# Reading a minibinder interface on a DUF4286 protein

The surface this binder covers is a patch of β-strands and adjoining loops on a DUF4286 domain-containing protein from Bacteroidota. The strands present both hydrophobic and polar side chains, while the loops carry several charges. The binder is a helical miniprotein of 94 residues. All structures and binding effects described here come from computation, and none has been measured.

Target sequence, possibly one domain of the full protein: MVIYNVTTHVESSIEDSWLNWMKEKHLPEMLATKKFKAARIFKIISENDKGGVSYATQYHCDNRNSLEQYLNDFAVKLREDAVNKFGDRILSFRTELELIVQQP

Starting binder sequence: NISGEELESILGAAEVIAELLRKQLGVSKADADEVKARFSSEAHRANDPEARNRFLSHANDFAEKILAQTDDPEARAKLEGVLAKNKAISDRHN

At the start, binder Leu21 and Leu25 in helix 1 rest on target Phe93. From helix 2, Asp31 pairs with target Arg94, while Arg38 and Phe39 meet target Leu91. Helix 3 lays His58, Asp61, Phe62 and Lys65 across the strands. Each mutant is made from, and compared with, the best design so far, called the incumbent.

## Val27→Asn and Arg38→Leu

Together, Val27→Asn and Arg38→Leu are far inferior by the score. Binder Val27, in a loop, only grazes target Phe93, Arg94 and Thr95, whereas Arg38 hydrogen-bonds to the target backbone at Gly87, Asp88 and Ile90. A leucine side chain cannot make those bonds, but the mutant has no reliable modelled placement, and neither mutation can be blamed alone. The starting design remains the incumbent.

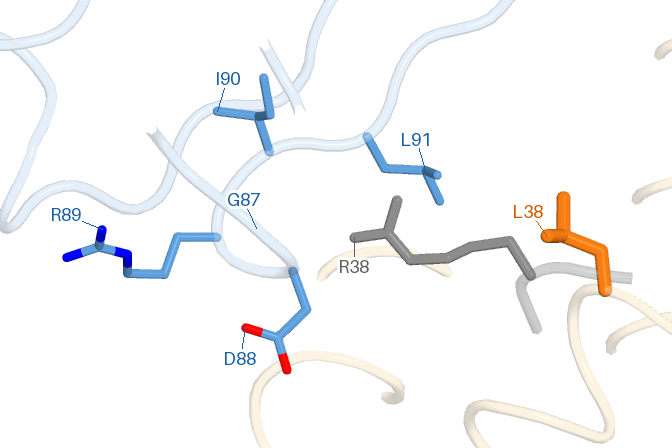
Arg38→Leu, overlaid on the earlier design's pose, with the old side chain gray, the new one orange and target Gly87 through Leu91 blue. In every panel, a dashed line is a polar contact in that particular model; the description keeps to bonds found in a majority of the models.

## Val27→Trp and His58→Leu

Pairing Val27→Trp with His58→Leu is predicted to diminish binding greatly. Binder His58 hydrogen-bonds to target His9 and the Asp88 backbone while lying against Ile90 and Leu91. Leucine gives up that polar ring, and tryptophan adds considerable bulk to the binder's loop. Either could be costly, but this mutant cannot be placed on the target with confidence. Both mutations are dropped.

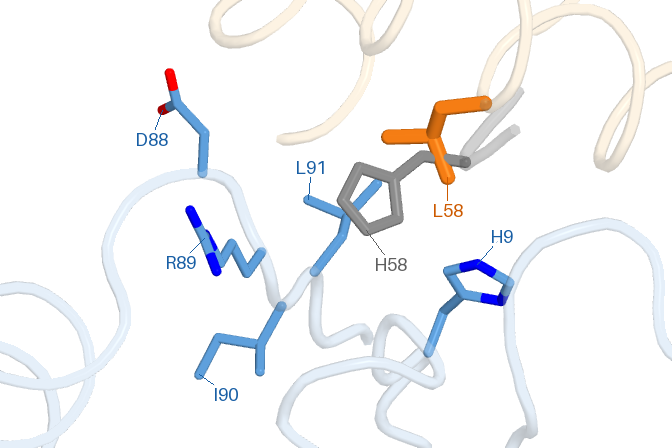
His58→Leu with target His9 and Asp88 through Leu91.

## Phe62→Tyr

The Phe62→Tyr mutant is far inferior by the score and is set aside. Binder Phe62 sits over target Leu91, Ser92 and Phe93. Tyrosine adds only a hydroxyl, which may lack room or a hydrogen-bond partner at the tip of the ring. No dependable model of the complex is available to check that inference.

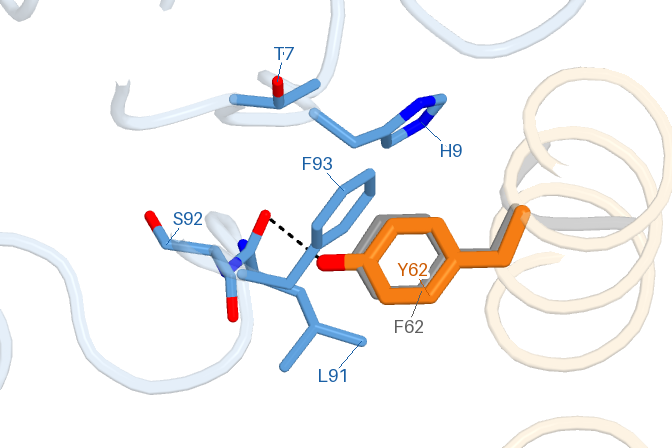
Phe62→Tyr with target Thr7, His9, Leu91, Ser92 and Phe93.

## Asp61→Ala

Asp61→Ala is predicted to boost binding, and this mutant becomes the incumbent. The binder's aspartate touches target His9 and hydrogen-bonds to Ser54; alanine keeps only the His9 contact. Elsewhere, binder Lys65 gains contact with target Ile44, Asp31 loses its polar links to target Arg94, and Arg38 loses its bond to the target's Asp88 backbone.

Why might a design improve while losing hydrogen bonds? Taking a carboxylate out of water is expensive, and the bond to Ser54 may not repay that cost.

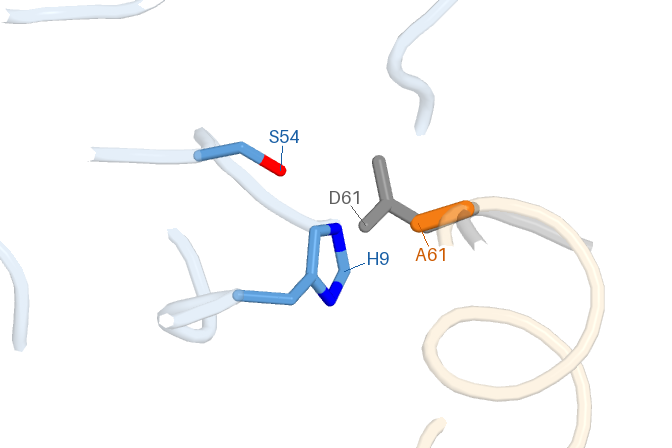
Asp61→Ala with target His9 and Ser54.

## Leu25→Phe

By the score, Leu25→Phe is far inferior to the incumbent. In binder helix 1, leucine rests on target Phe93, and the larger phenylalanine reaches Thr95 as well. These contacts do not explain the drop, but they show that touching more of the target need not help. Leu25 stays.

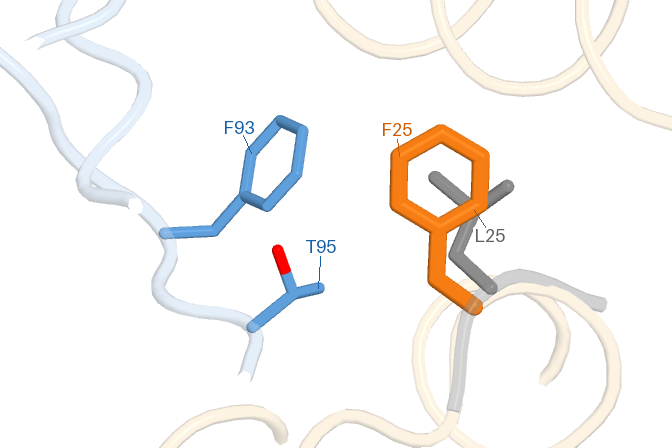
Leu25→Phe with target Phe93 and Thr95.

## Lys65→Ile

Lys65→Ile brings a large predicted boost in binding and is carried forward. In helix 3, the lysine lies against target Ile44 and Phe93 and hydrogen-bonds to Ser54. Isoleucine only brushes those residues and Thr7. Meanwhile, binder Val27 settles onto target Phe93, and Asp31 recovers its hydrogen bond and salt bridge to target Arg94 while losing a salt bridge to Arg79. Since the isoleucine's contacts are so light, the gain plausibly comes from removing a charge beside hydrophobic side chains.

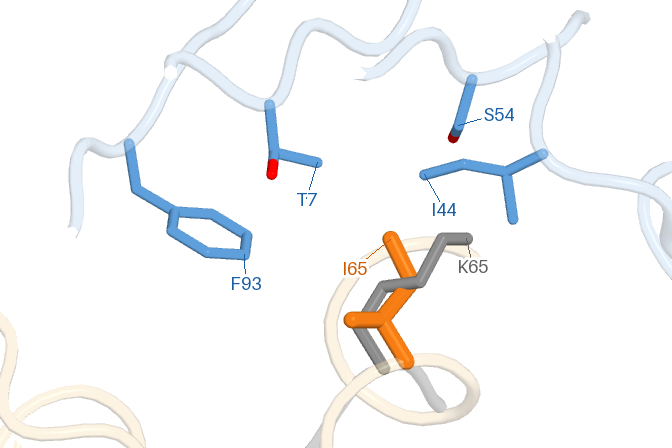
Lys65→Ile with target Thr7, Ile44, Ser54 and Phe93.

## Glu42→Asp and Ala61→Glu

Combining Glu42→Asp with Ala61→Glu is expected to diminish binding, so neither is kept. Binder position 42, in helix 2, still holds a negative charge near target Asp88. Binder Glu61 keeps the contact with target His9 and restores a hydrogen bond to Ser54. The result fits the idea that an acid is costly at position 61, although the paired mutation prevents a clean attribution.

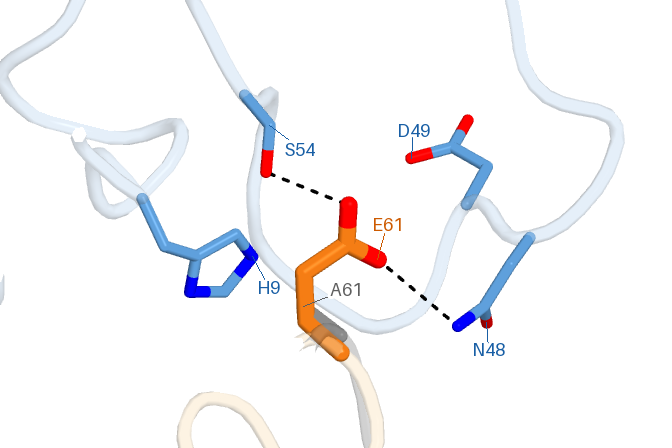
Ala61→Glu with target His9, Asn48, Asp49 and Ser54.

## Phe39→Leu and Glu42→Leu

The mutant carrying Phe39→Leu and Glu42→Leu is superior by the score and takes over as incumbent. In helix 2, Leu39 touches target Leu91 as phenylalanine did. Leu42 rests against target Asp88, where glutamate had placed a like charge, and binder Phe62 gains contact with target His9. Relief of charge repulsion is a reasonable explanation, but neither mutation is tested alone.

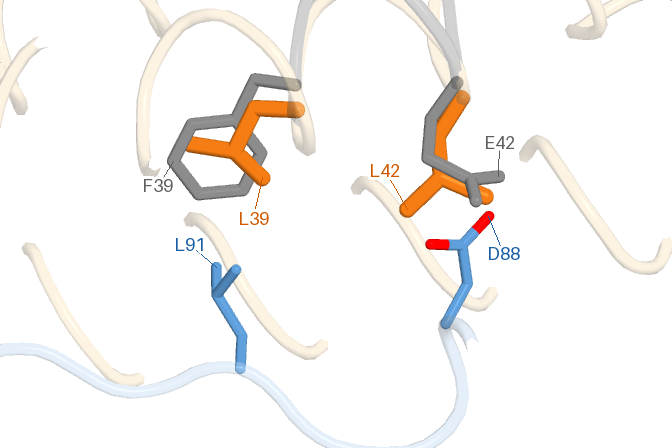
Glu42→Leu and Phe39→Leu with target Asp88 and Leu91.

## Leu39→Arg and Ser57→Gln

With Leu39→Arg and Ser57→Gln, predicted binding diminishes sharply, and the incumbent stands. Binder Arg39 still meets target Leu91. In helix 3, Gln57 keeps serine's hydrogen bond to the target's Lys50 backbone and adds contact with Gly51, while binder Phe62 loses target His9. A charge beside hydrophobic Leu91 may be the problem, though the longer glutamine could also contribute.

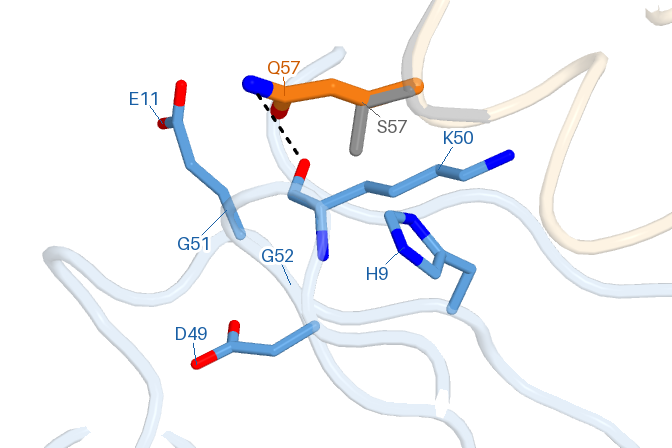
Ser57→Gln with target His9, Glu11 and Asp49 through Gly52.

## Arg38→Ile and Phe62→Val

Arg38→Ile with Phe62→Val leaves the score about level, and the pair is not adopted. Binder Ile38 touches target Asp88 and Leu91 without arginine's salt bridge or backbone hydrogen bonds. Val62 retains only target Phe93, which binder Ile65 no longer contacts. New interactions may compensate: binder Val35 meets target Leu91, and binder Arg54 forms a salt bridge with target Asp88. In this background, even well-connected side chains appear replaceable.

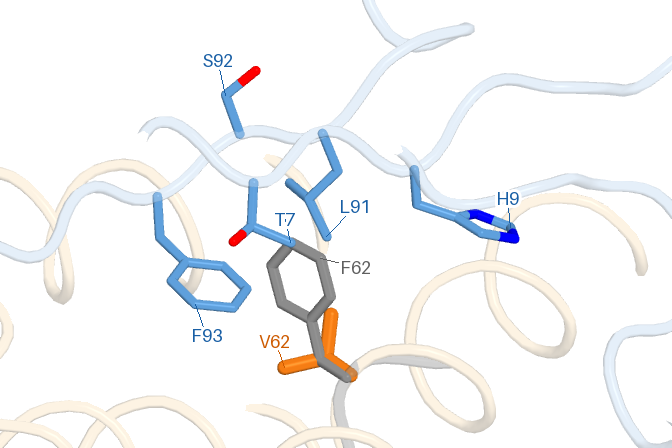
Phe62→Val with target Thr7, His9 and Leu91 through Phe93.

## Ser3→Thr and Ala30→Asp

Ser3→Thr and Ala30→Asp together make no clear difference to predicted binding. Binder position 3 lies in a loop and position 30 in helix 2, and neither steadily touches the target before or after, which probably explains the tie. The incumbent is unchanged.

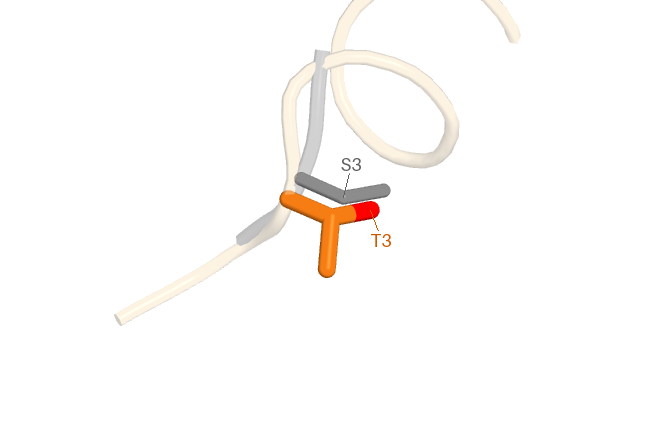
Ser3→Thr, with no target residue near enough to draw.

## Ile65→Gln

Ile65→Gln roughly matches the incumbent by the score. Binder Ile65 rests on target Phe93, and glutamine touches both Phe93 and Ile44. Because a neutral polar residue serves about as well, the earlier gain here seems to reflect losing lysine more than acquiring a hydrophobic group. Ile65 is retained.

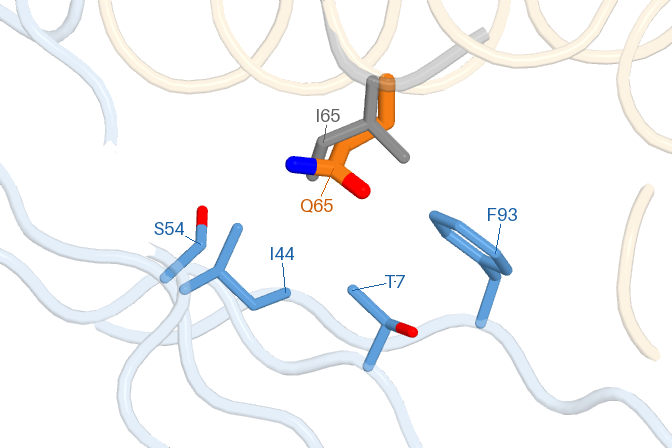
Ile65→Gln with target Thr7, Ile44, Ser54 and Phe93.

## Phe62→Thr

After Phe62→Thr, predicted binding is about the same, and the incumbent holds. Threonine keeps target Phe93 but gives up His9, Leu91 and Ser92. As in the valine mutant, binder Val35 picks up target Leu91 and Ile65 loses target Phe93. A small hydroxyl-bearing residue is tolerated, so tyrosine's difficulty may lie in its length or in the earlier background.

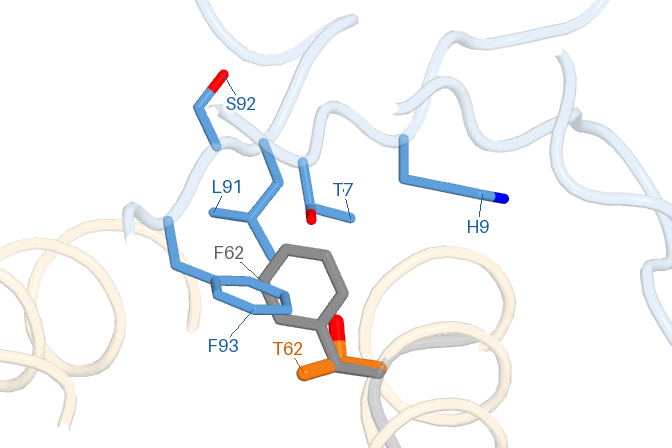
Phe62→Thr with target Thr7, His9 and Leu91 through Phe93.

## Ser40→Lys and Ala84→Ser

The score is essentially unmoved by Ser40→Lys and Ala84→Ser. These binder positions, in helices 2 and 4, make no lasting target contact with either the old or the new side chains. Neither mutation is carried forward.

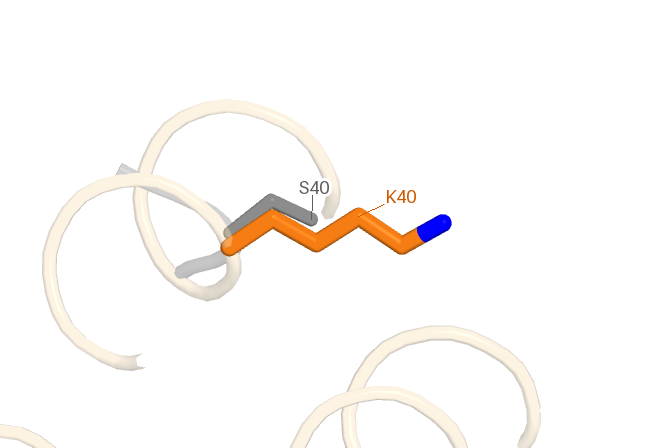
Ser40→Lys, with no target residue within drawing range.

## Ala61→His

Ala61→His is neither clearly superior nor inferior by the score. Alanine simply touches target His9, whereas histidine also hydrogen-bonds to it, contacts Asn48, and bonds to the target backbone at Asn48 and Gly52. Binder Ser57 gains contacts with target His9 and Gly51, and binder Glu64 bonds to target Asn48. The new hydrogen bonds may merely replace those made with water. Ala61 stays, though the position evidently has room for more.

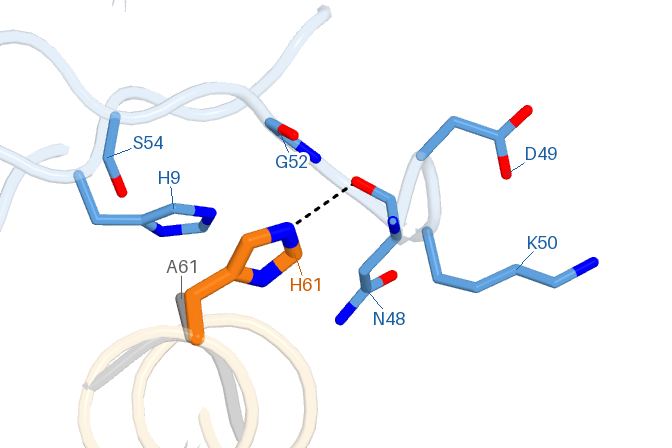
Ala61→His with target residues including His9, Asn48, Gly52 and Ser54.

## Leu25→Phe in the current incumbent

This time, Leu25→Phe leaves predicted binding about unchanged and is not kept. The ring again adds target Thr95 to leucine's Phe93 contact, while binder Ile65 loses its hold on Phe93. The same mutation was far inferior before binder positions 39, 42 and 65 changed, so its effect appears to depend on the surrounding sequence.

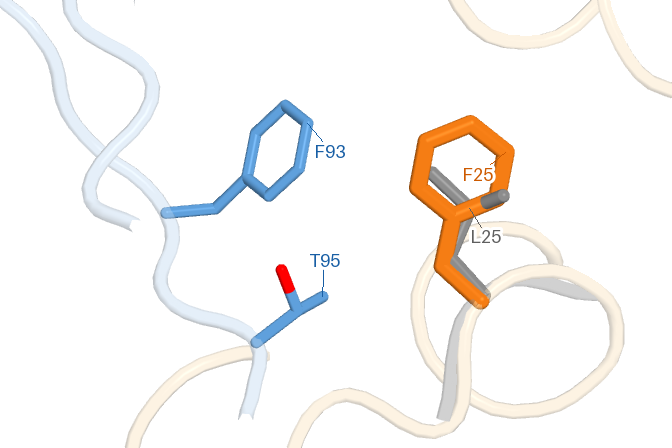
Leu25→Phe beside target Phe93 and Thr95.

## Phe62→Leu

The Phe62→Leu mutant scores on a par with the incumbent. Leucine preserves contact with target Leu91 and Phe93 but loses His9 and Ser92, again suggesting that an aromatic ring is optional here. The binder keeps Phe62.

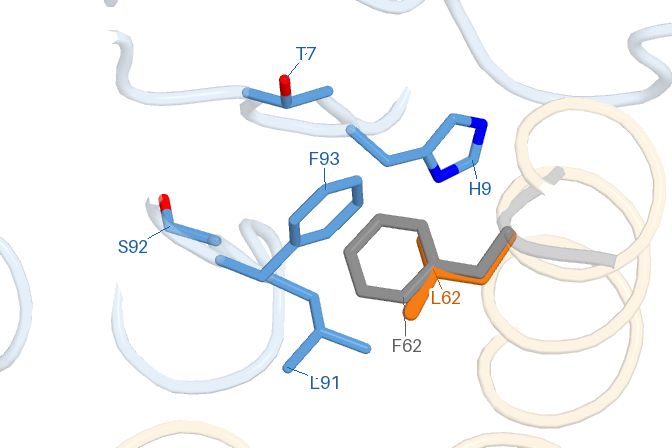
Phe62→Leu with target Thr7, His9 and Leu91 through Phe93.

## Arg45→Lys

Arg45→Lys is predicted to leave binding much as it is. From binder helix 2, either side chain forms a salt bridge with target Asp88, so the two positive groups seem interchangeable. Arg45 remains.

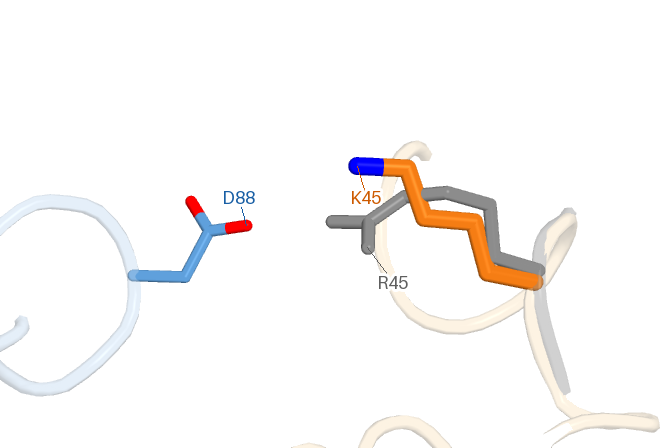
Arg45→Lys with target Asp88.

## The resulting design

The best design overall carries Phe39→Leu, Glu42→Leu, Asp61→Ala and Lys65→Ile. It is far superior to the start by the score, and its interface is predicted with confidence.

Final binder sequence: NISGEELESILGAAEVIAELLRKQLGVSKADADEVKARLSSLAHRANDPEARNRFLSHANAFAEIILAQTDDPEARAKLEGVLAKNKAISDRHN

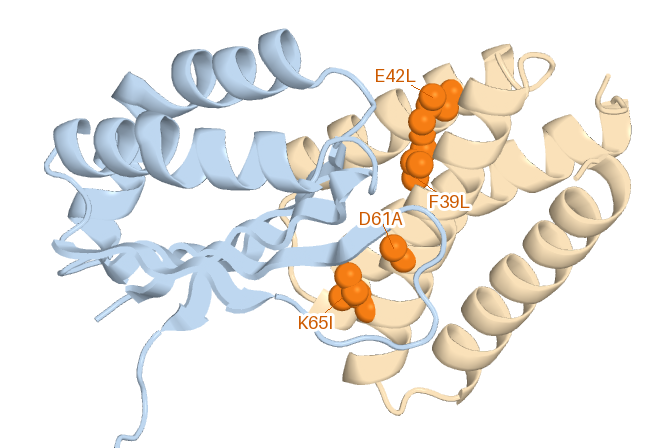
The whole final complex, with the target pale blue, the binder pale orange and the side chains that differ from the start as orange spheres.

## What this target wants from a binder

The predictions favor a largely uncharged face over the target's strands. Binder Leu21, Leu25, Val27 and Ile65 gather around target Phe93, Leu39 covers target Leu91, and Phe62 spans both. In the final background, position 62 also accepts leucine or threonine, position 65 glutamine, and position 61 histidine.

Around that face, the favored design supplies complementary polar groups: binder Asp31 for target Arg94, Arg54 for target Glu11, and His58 for target His9. Target Asp88 is met by binder Arg38 and by arginine or lysine at position 45, with neutral Leu42 alongside.

The predictions argue against aspartate at binder position 61, lysine at 65 and, at least in the starting background, tyrosine at 62. Paired mutations more tentatively disfavor an acid at 42, glutamate at 61 and arginine at 39. On this surface, they favor removing poorly placed charges over simply adding contacts.